Side-chain substitutions in a minibinder for ATP synthase subunit delta

The target is the delta subunit of ATP synthase. The site is a helical surface where a hydrophobic patch is bordered by charged and polar side chains, and the binder is a 93-residue minibinder that meets it mainly with beta strands. Nothing here has been assayed: the structures and all effects on binding are a model's predictions.

Target sequence: MAASRAAQRYAKAILDLAIDQNNAKETNENMKLVSNTIAASDDLQLMLTSPVVKSADKKAVLRQVFKDGNAITIGLFDILIENKRVDILQDVAKKYTFLFDQMNKTEVATVTTAVPLTKELEAKVLAKVKELTGNDVSLENKIDENIIGGFILRVGDLQYNASIANKLNTLKREFTNNTYVSKL

Starting binder sequence: SRTATVEVTVLNDPEALVIISSAEGSTASSRGSATIEVEEGQEAFFMVELPDGTVHGKMITPTDGEDETRVVTVRDSDGRPVRVRIRIRFRNN

Modelled complex:
């Protein structure tokens, strides 16, 4: 539990730095390699946690095994060894990837309508969702013939009803004028 | 070749941990300030850990033979500002 909190703090700091340096994706590839390599090697795990292996030797081994790693990755090894926290290196790498994936998750927007959206209306819904969320999204159209009045839009953990409908008034009017003809 | 010292100090926090890393090596101090020598053009990566456990990091590259002093603000877990001074000083060969 305490190691998990420390790993999260280091992973967050490393991700923030990698974003500032515009290499968060490259750093994530490095973090995956670090995590997988340590998981696959009992000898590496034993060396990293050994109280009798000198810090300089631990640094040299990590720098050699991961010699193609970027400056952020190499610096992480030095930071953890100097802070006597190299035992959480694998956890930091795993948490970095978790935070990176969470940051880059494509949101799925679900729009529930009584009839299928036309491509024209789908494009308008997507454009408005991008305006509201600031992200690219993928749209999933669910059909529920029992809905009353217009549509239901769900984006991530949020559900939009009447308040979003006011902002999409033009689209709502287009649905109404087409009288919900299934051939649209 | 020209070398520089990079000193990183967490102002008014003598228990902060400061760690600086470069291609040539690393240094650490649990007394709020650390200093490392780097060659001009080498990236120096530092991290500070505040007493509350929060961690902040930054990349610095000494260039152009110019001494520099910079103060940046980071936030502790309560959102209070903590100032970090970065001081670069070149040594002529």
């Amino acid at each position: 539990m305490a190691a998990s909190r420390a790993a999260q703090r280091y992973a967050k700091a490393i991700l923030d730095l990698a974003i500032d340096q515009n290499n968060a994706k490259e750093t994530n590839e490095n973090m995956k390699l670090v995590s997988n390599t340590i998981a696959a090697s009992d000898d590496l795990q034993l060396m990293l946690t050994s109280p009798v292996v000198k810090s300089a030797d631990k640094k040299a081994v990590l720098r050699q095994v991961f010699k193609d790693g970027n400056a952020i990755t190499i610096g992480l090894f030095d930071i953890l060894i100097e802070n006597k926290r190299v035992d959480i290196l694998q956890d930091v790498a795993k948490k970095y990837t978790f935070l990176f994936d969470q940051m880059n998750k494509t949101e799925v927007a679900t729009v529930t309508t009584a009839v299928p959206l036309t491509k024209e209306l789908e494009a308008k819904v997507l454009a408005k969702v991008k305006e509201l969320t600031g992200n690219d999204v993928s749209l999933e159209n669910k059909i529920d013939e029992n809905i009353i009045g217009g549509f239901i839009l769900r984006v991530g953990d949020l559900q939009y009803n009447a308040s979003i409908a006011n902002k999409l008034n033009t689209l709502k009017r287009e649905f109404t004028n087409n009288t919900y003809v299934s051939k649209l | 070749s020209r070398t520089a010292t990079v000193e990183v100090t967490v102002l008014n926090d003598p228990e902060a941990l400061v760690i600086i890393s470069s291609a040539e090596g690393s240094t650490a101090s649990s007394r709020g300030s650390a200093t490392i020598e780097v060659e001009e053009g080498q990236e120096a990566f530092f991290m500070v850990e505040l007493p509350d456990g929060t961690v902040h990091g930054k990349m610095i590259t000494p260039t152009d033979g110019e001494d520099e002093t910079r103060v940046v603000t980071v936030r502790d877990s309560d959102g209070r500002p903590v100032r970090v001074r970065i001081r670069i000083r070149f040594r002529n060969n």

In the starting complex, the binder's Phe45, Met47 and Val55 cover the patch formed by the target's Tyr10, Ala13, Ile14, Leu17, Gly75 and Ile79. Binder strands 2 and 3 meet a more polar flank that includes the target's Lys59, Arg63, Asp78, Glu82 and Asn83. Each variant is made from and compared with the baseline, meaning the best design so far.

With arginine in place of Met59, on binder strand 6, the predicted effect is strongly negative. The methionine rests against the target's Gln21, Ala71 and Ile72, whereas the arginine variant cannot be placed on the target with confidence. A charged group is probably a poor match for this largely nonpolar spot.

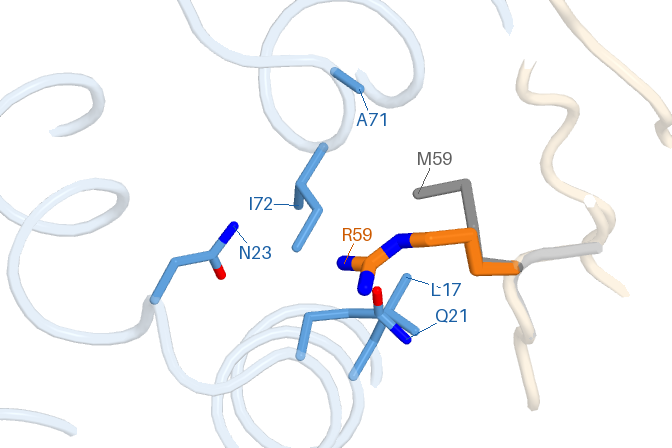
Arginine (orange, as for all new side chains) in place of Met59 (gray, as for all old ones), overlaid on the baseline pose, with target Leu17, Gln21, Asn23, Ala71 and Ile72 in blue. Dashes in these pictures mark polar contacts in a single prediction; the discussion ignores those that don't recur across predictions.

Threonine in place of Glu49, on binder strand 5, has a negative predicted effect. The glutamate hydrogen-bonds to the target's Tyr10 and Asn83, and without it no reliable complex emerges. Threonine can form hydrogen bonds too, but may be too short to reach these partners.

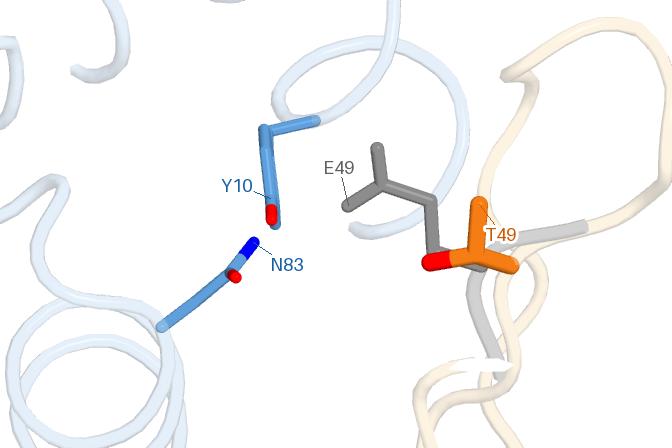
Threonine in place of Glu49, overlaid on the baseline pose, with target Tyr10 and Asn83.

Leucine in place of Met47, on the same strand, is predicted to be neutral, so the baseline stands. Methionine touches the target's Tyr10, Ile14 and Ile79; leucine keeps Tyr10 and Ile79 but gives up Ile14. Another hydrophobic side chain of similar size apparently serves about as well.

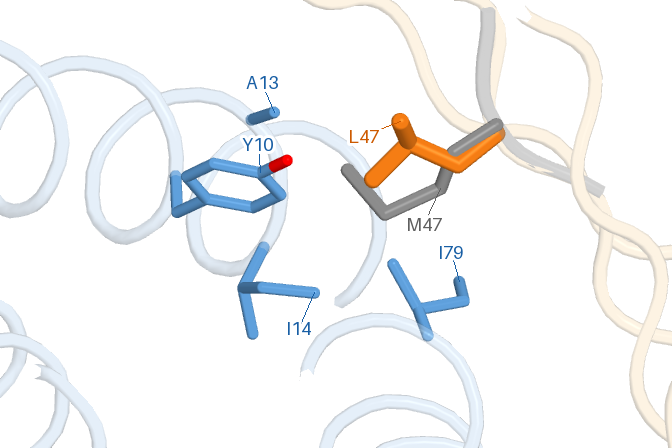
Leucine in place of Met47, with target Tyr10, Ala13, Ile14 and Ile79.

For arginine in place of the binder's Glu49, the prediction is negative. The variant has no dependable pose, so nothing can be seen to replace the hydrogen bonds to target Tyr10 and Asn83. Arginine has the length that threonine lacks, which suggests that reach alone is insufficient and that this baseline prefers the carboxylate.

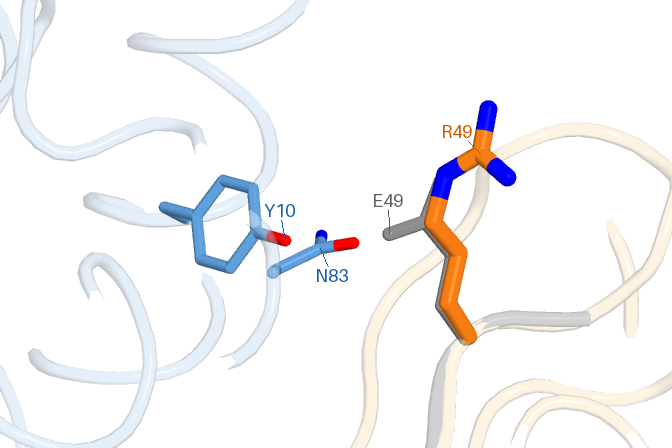
Arginine in place of Glu49, superposed on the baseline pose, with target Tyr10 and Asn83.

Arginine in place of the binder's Met47 also has a negative predicted effect. Where methionine lies against the target's Tyr10, Ile14 and Ile79, arginine leaves the binding arrangement uncertain. Given that leucine is tolerated, the likely problem is the cost of stripping water from a charge and burying it among hydrophobic groups.

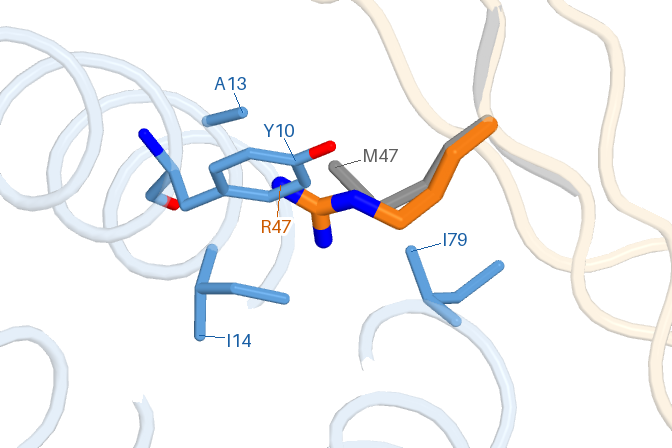
Arginine in place of Met47, overlaid on the baseline pose, with target Tyr10, Ala13, Ile14 and Ile79.

Tyrosine in place of Ser21, on binder strand 2, leaves the prediction essentially unchanged and is not kept. Serine hydrogen-bonds to the target's Asp78, while the ring lies against target Ala71 and Gly75, and the binder shifts. Its Ser29 gains a hydrogen bond to target Glu82 and its Phe45 reaches Ala71, but its Ser22 lets go of target Arg63, and its Ser26 of Lys59 and Asp78. The gains and losses seem to cancel.

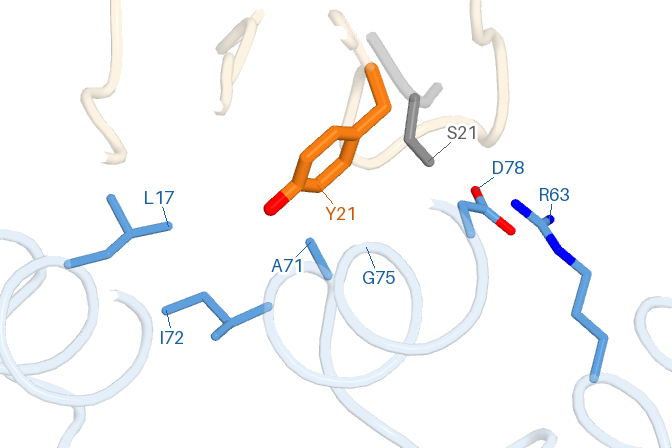
Tyrosine in place of Ser21, with target Leu17, Arg63, Ala71, Ile72, Gly75 and Asp78.

With threonine in place of Ser26, on binder strand 3, the predicted effect is negative. The serine hydrogen-bonds to the target's Lys59 and Glu82 and sits against Asp78. Threonine retains the hydroxyl, yet the model cannot settle on a complex. Its extra methyl group may crowd the site or turn the hydroxyl away from its partners.

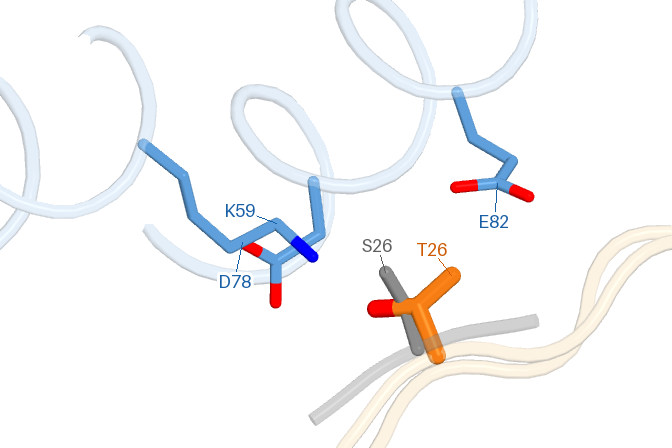
Threonine in place of Ser26, with target Lys59, Asp78 and Glu82.

Aspartate in place of Ser77, in a binder loop, has a strongly positive predicted effect, and this variant becomes the baseline. The serine has no lasting contact with the target, whereas aspartate forms salt bridges with the target's Arg5 and Arg9. The binder's Asp52 also gains a backbone hydrogen bond to Arg9, and its Met47 reaches target Ala13. Complementary charge plausibly anchors the loop at this basic edge of the site.

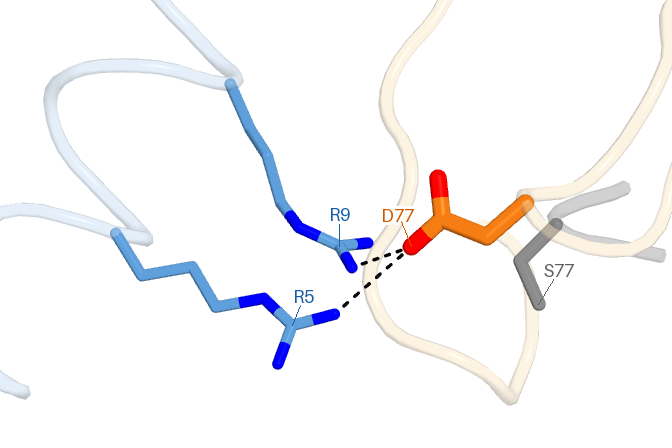
Aspartate in place of Ser77, with target Arg5 and Arg9.

The predicted effect of tryptophan in place of Ile19, on binder strand 2, is negative. Isoleucine fits against the target's Ile79, Glu82 and Asn83; the indole instead meets Gly75, Asp78 and Ile79, and the pose moves. The binder's own Leu17 picks up target Ile79 and its Arg31 hydrogen-bonds to Asn83, but its Ser21 and Ser22 lose their hydrogen bonds to target Asp78 and Arg63, respectively. The bulky ring appears to push the strand off its polar partners.

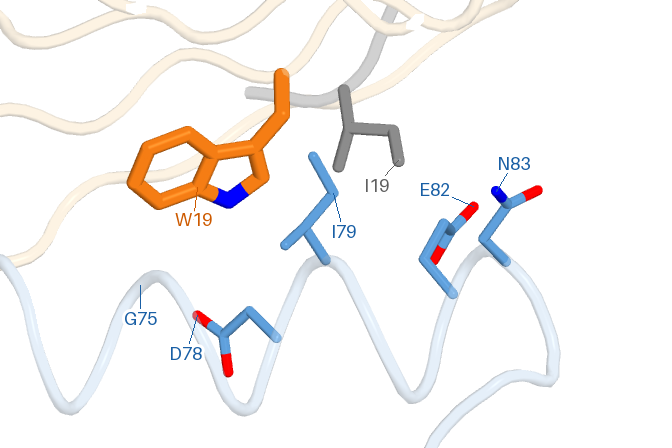
Tryptophan in place of Ile19, with target Gly75, Asp78, Ile79, Glu82 and Asn83.

Lysine in place of the binder's Met47 gives a strongly negative prediction. In this baseline the methionine contacts the target's Tyr10, Ala13, Ile14 and Ile79, and with lysine no trustworthy pose is found. Lysine is similarly long and flexible, so its charge is the likely cause, consistent with both the arginine and the leucine variants.

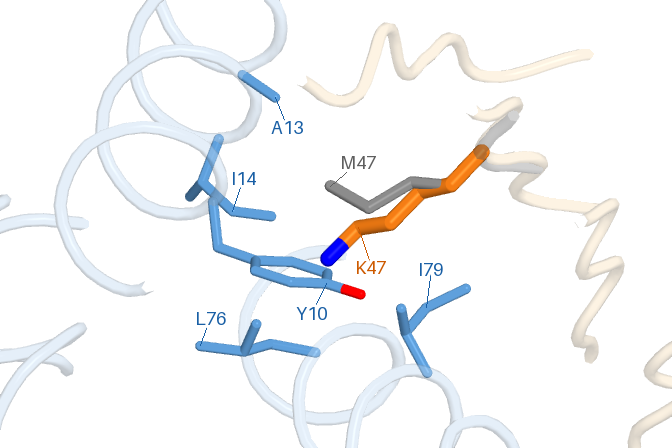
Lysine in place of Met47, superposed on the baseline pose, with target Tyr10, Ala13, Ile14, Leu76 and Ile79.

For valine in place of Gly25, on binder strand 3, the predicted effect is negative. Glycine only grazes the target's Asp78, and valine makes no consistent contact, so the contacts do not explain the result. Glycine may permit a local backbone shape that valine disfavors.

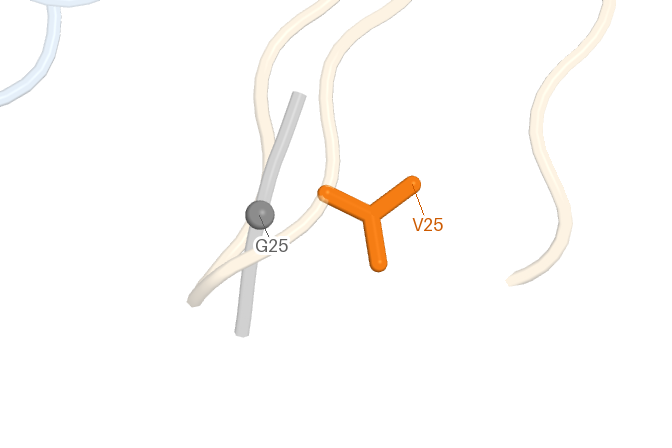
Valine in place of Gly25, with no target residue near enough to be drawn.

With methionine in place of Gly57, on binder strand 6, the predicted effect is strongly positive, and the substitution joins Asp77 in the baseline. Glycine scarcely reaches the target's Ala13 and Leu17, while methionine packs against Tyr10, Ala13 and Ile14, probably filling a gap over the hydrophobic patch. Next door, the binder's Lys58 gains a salt bridge with target Asp20. Binder Leu17 loses touch with target Asn83, and binder Ser26 with Lys59 and Asp78, but the new interactions seem to outweigh those losses easily.

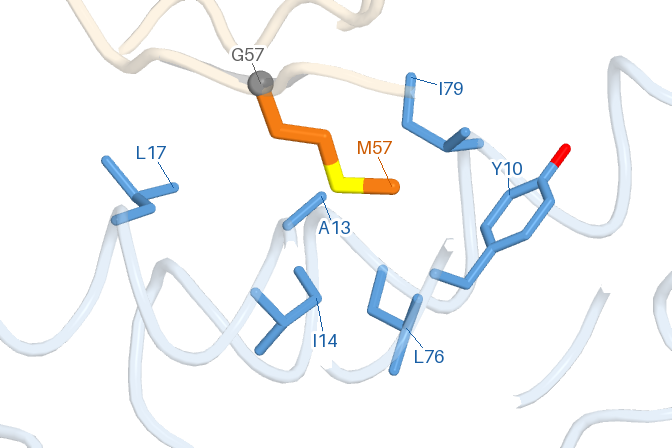
Methionine in place of Gly57, with the old binder overlaid on the new pose, beside target Tyr10, Ala13, Ile14, Leu17, Leu76 and Ile79.

Aspartate in place of Thr27, on binder strand 3, is neutral in the prediction and is not carried forward. Threonine just brushes the target's Glu82, and aspartate has no stable partner. The position seems too loosely engaged for even a like charge near that glutamate to matter.

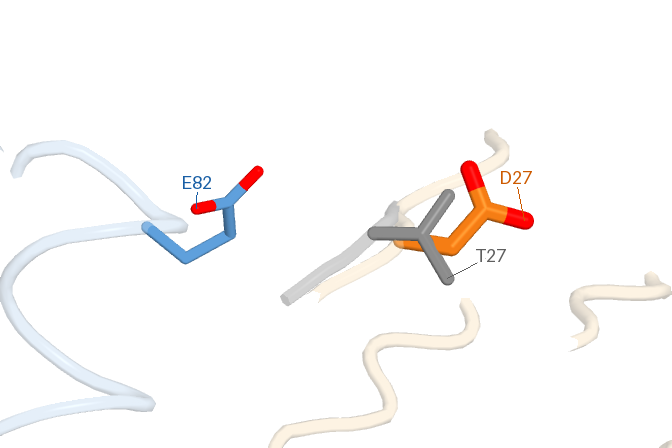
Aspartate in place of Thr27, with target Glu82.

Tyrosine in place of Thr54, on binder strand 6, makes no appreciable predicted difference, and the baseline stays. Either side chain only skims the target's Arg9. Elsewhere, the binder's Glu49 recovers hydrogen bonds to target Tyr10 and Asn83, which this baseline lacks, while its Lys58 loses the salt bridge with target Asp20. The larger ring itself finds nothing more to hold.

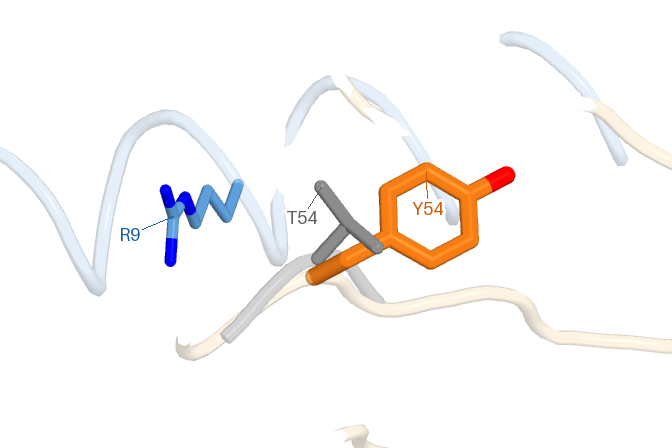
Tyrosine in place of Thr54, with target Arg9.

The predicted effect of histidine in place of Pro81, on binder strand 8, is neutral, so proline remains. Neither residue engages the target consistently, which fits a position outside the working interface.

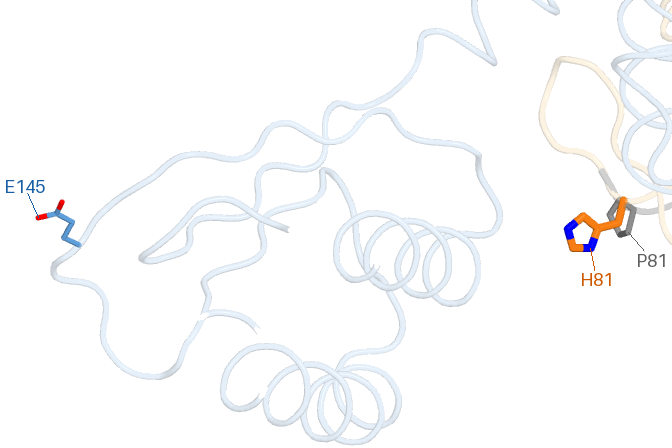
Histidine in place of Pro81, with target Glu145.

Methionine in place of Phe45, on binder strand 5, has a positive predicted effect and enters the baseline. Both side chains contact the target's Leu17, Ile72, Gly75 and Ile79, so the differences lie elsewhere: binder Met59 gains packing against target Leu17 and Ile72, and binder Ser26 regains its hydrogen bond to target Lys59. A flexible chain may adapt to this surface better than a rigid ring, letting the rest of the sheet settle.

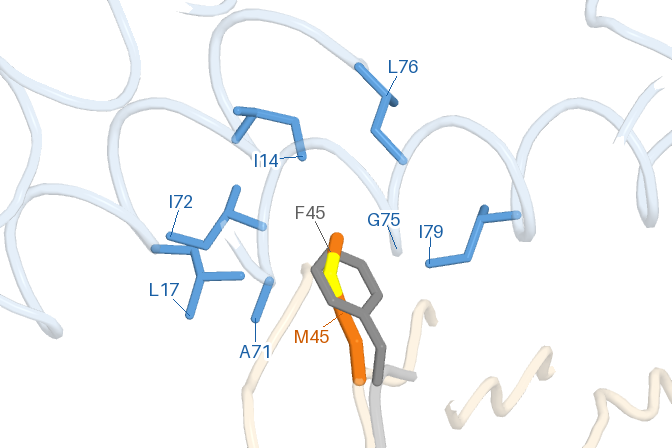
Methionine in place of Phe45, with target Ile14, Leu17, Ala71, Ile72, Gly75, Leu76 and Ile79.

With isoleucine in place of Val72, on binder strand 7, the predicted effect is neutral and the substitution is left out. Neither side chain holds a contact with the target, and the binder appears to tolerate the extra carbon.

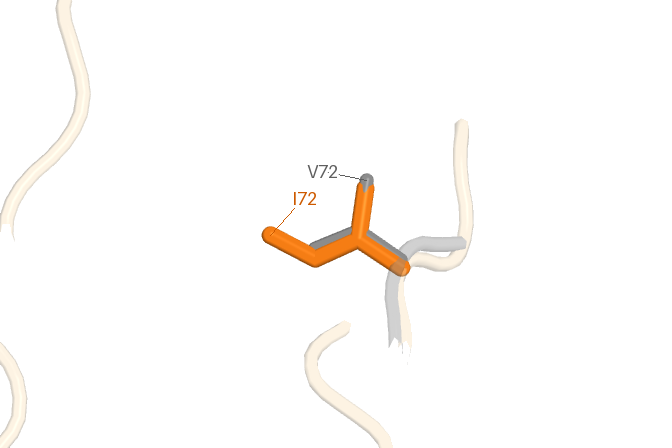
Isoleucine in place of Val72, with no target residue close enough to be shown.

The best design of the series therefore carries aspartate in place of Ser77, methionine in place of Gly57 and methionine in place of Phe45. Relative to the start, the predicted effect is strongly positive, and the interface is modelled with confidence.

Final binder sequence: SRTATVEVTVLNDPEALVIISSAEGSTASSRGSATIEVEEGQEAMFMVELPDGTVHMKMITPTDGEDETRVVTVRDDDGRPVRVRIRIRFRNN

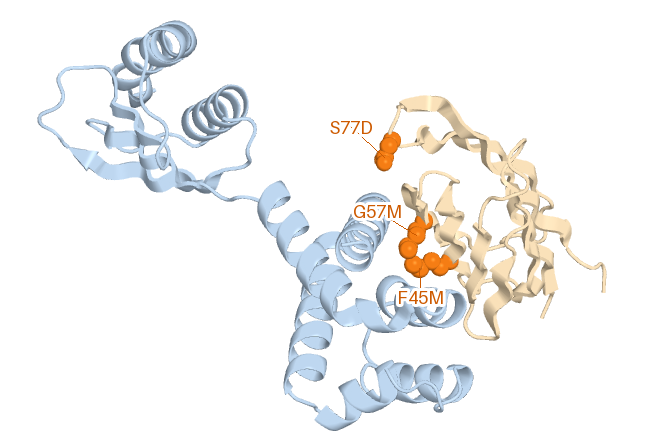
The whole final complex, with the target in pale blue, the binder in pale orange and the side chains that differ from the start as orange spheres.

At the center of this site, the predictions favor a continuous hydrophobic face. The binder's Met45, Met47, Val55, Met57 and Met59 together cover the target's Tyr10, Ala13, Ile14, Leu17, Ala71, Ile72, Gly75 and Ile79. Methionine is much preferred to glycine at binder position 57 and preferred to phenylalanine at 45, while 47 accepts methionine or leucine.

Around that face, they favor well-matched polar groups. Aspartate at binder position 77 pairs with the target's Arg9 in the final complex, alongside backbone hydrogen bonds to that arginine from binder Asp52 and Gly53. On the other flank, serines at binder positions 21 and 26 hydrogen-bond to the target's Asp78, Lys59 and Glu82, with the binder's Ile19 packed nearby; position 21 also tolerates tyrosine in a shifted pose. Glutamate at binder position 49 is preferred to threonine or arginine in the starting design, although its hydrogen bonds are not part of the final interface.

The predictions argue against positive charge at binder positions 47 and 59, a ring as large as tryptophan at 19, valine at 25 and even the small step from serine to threonine at 26. They favor adding bulk or charge where it meets a complementary partner without dislodging the rest of the binder.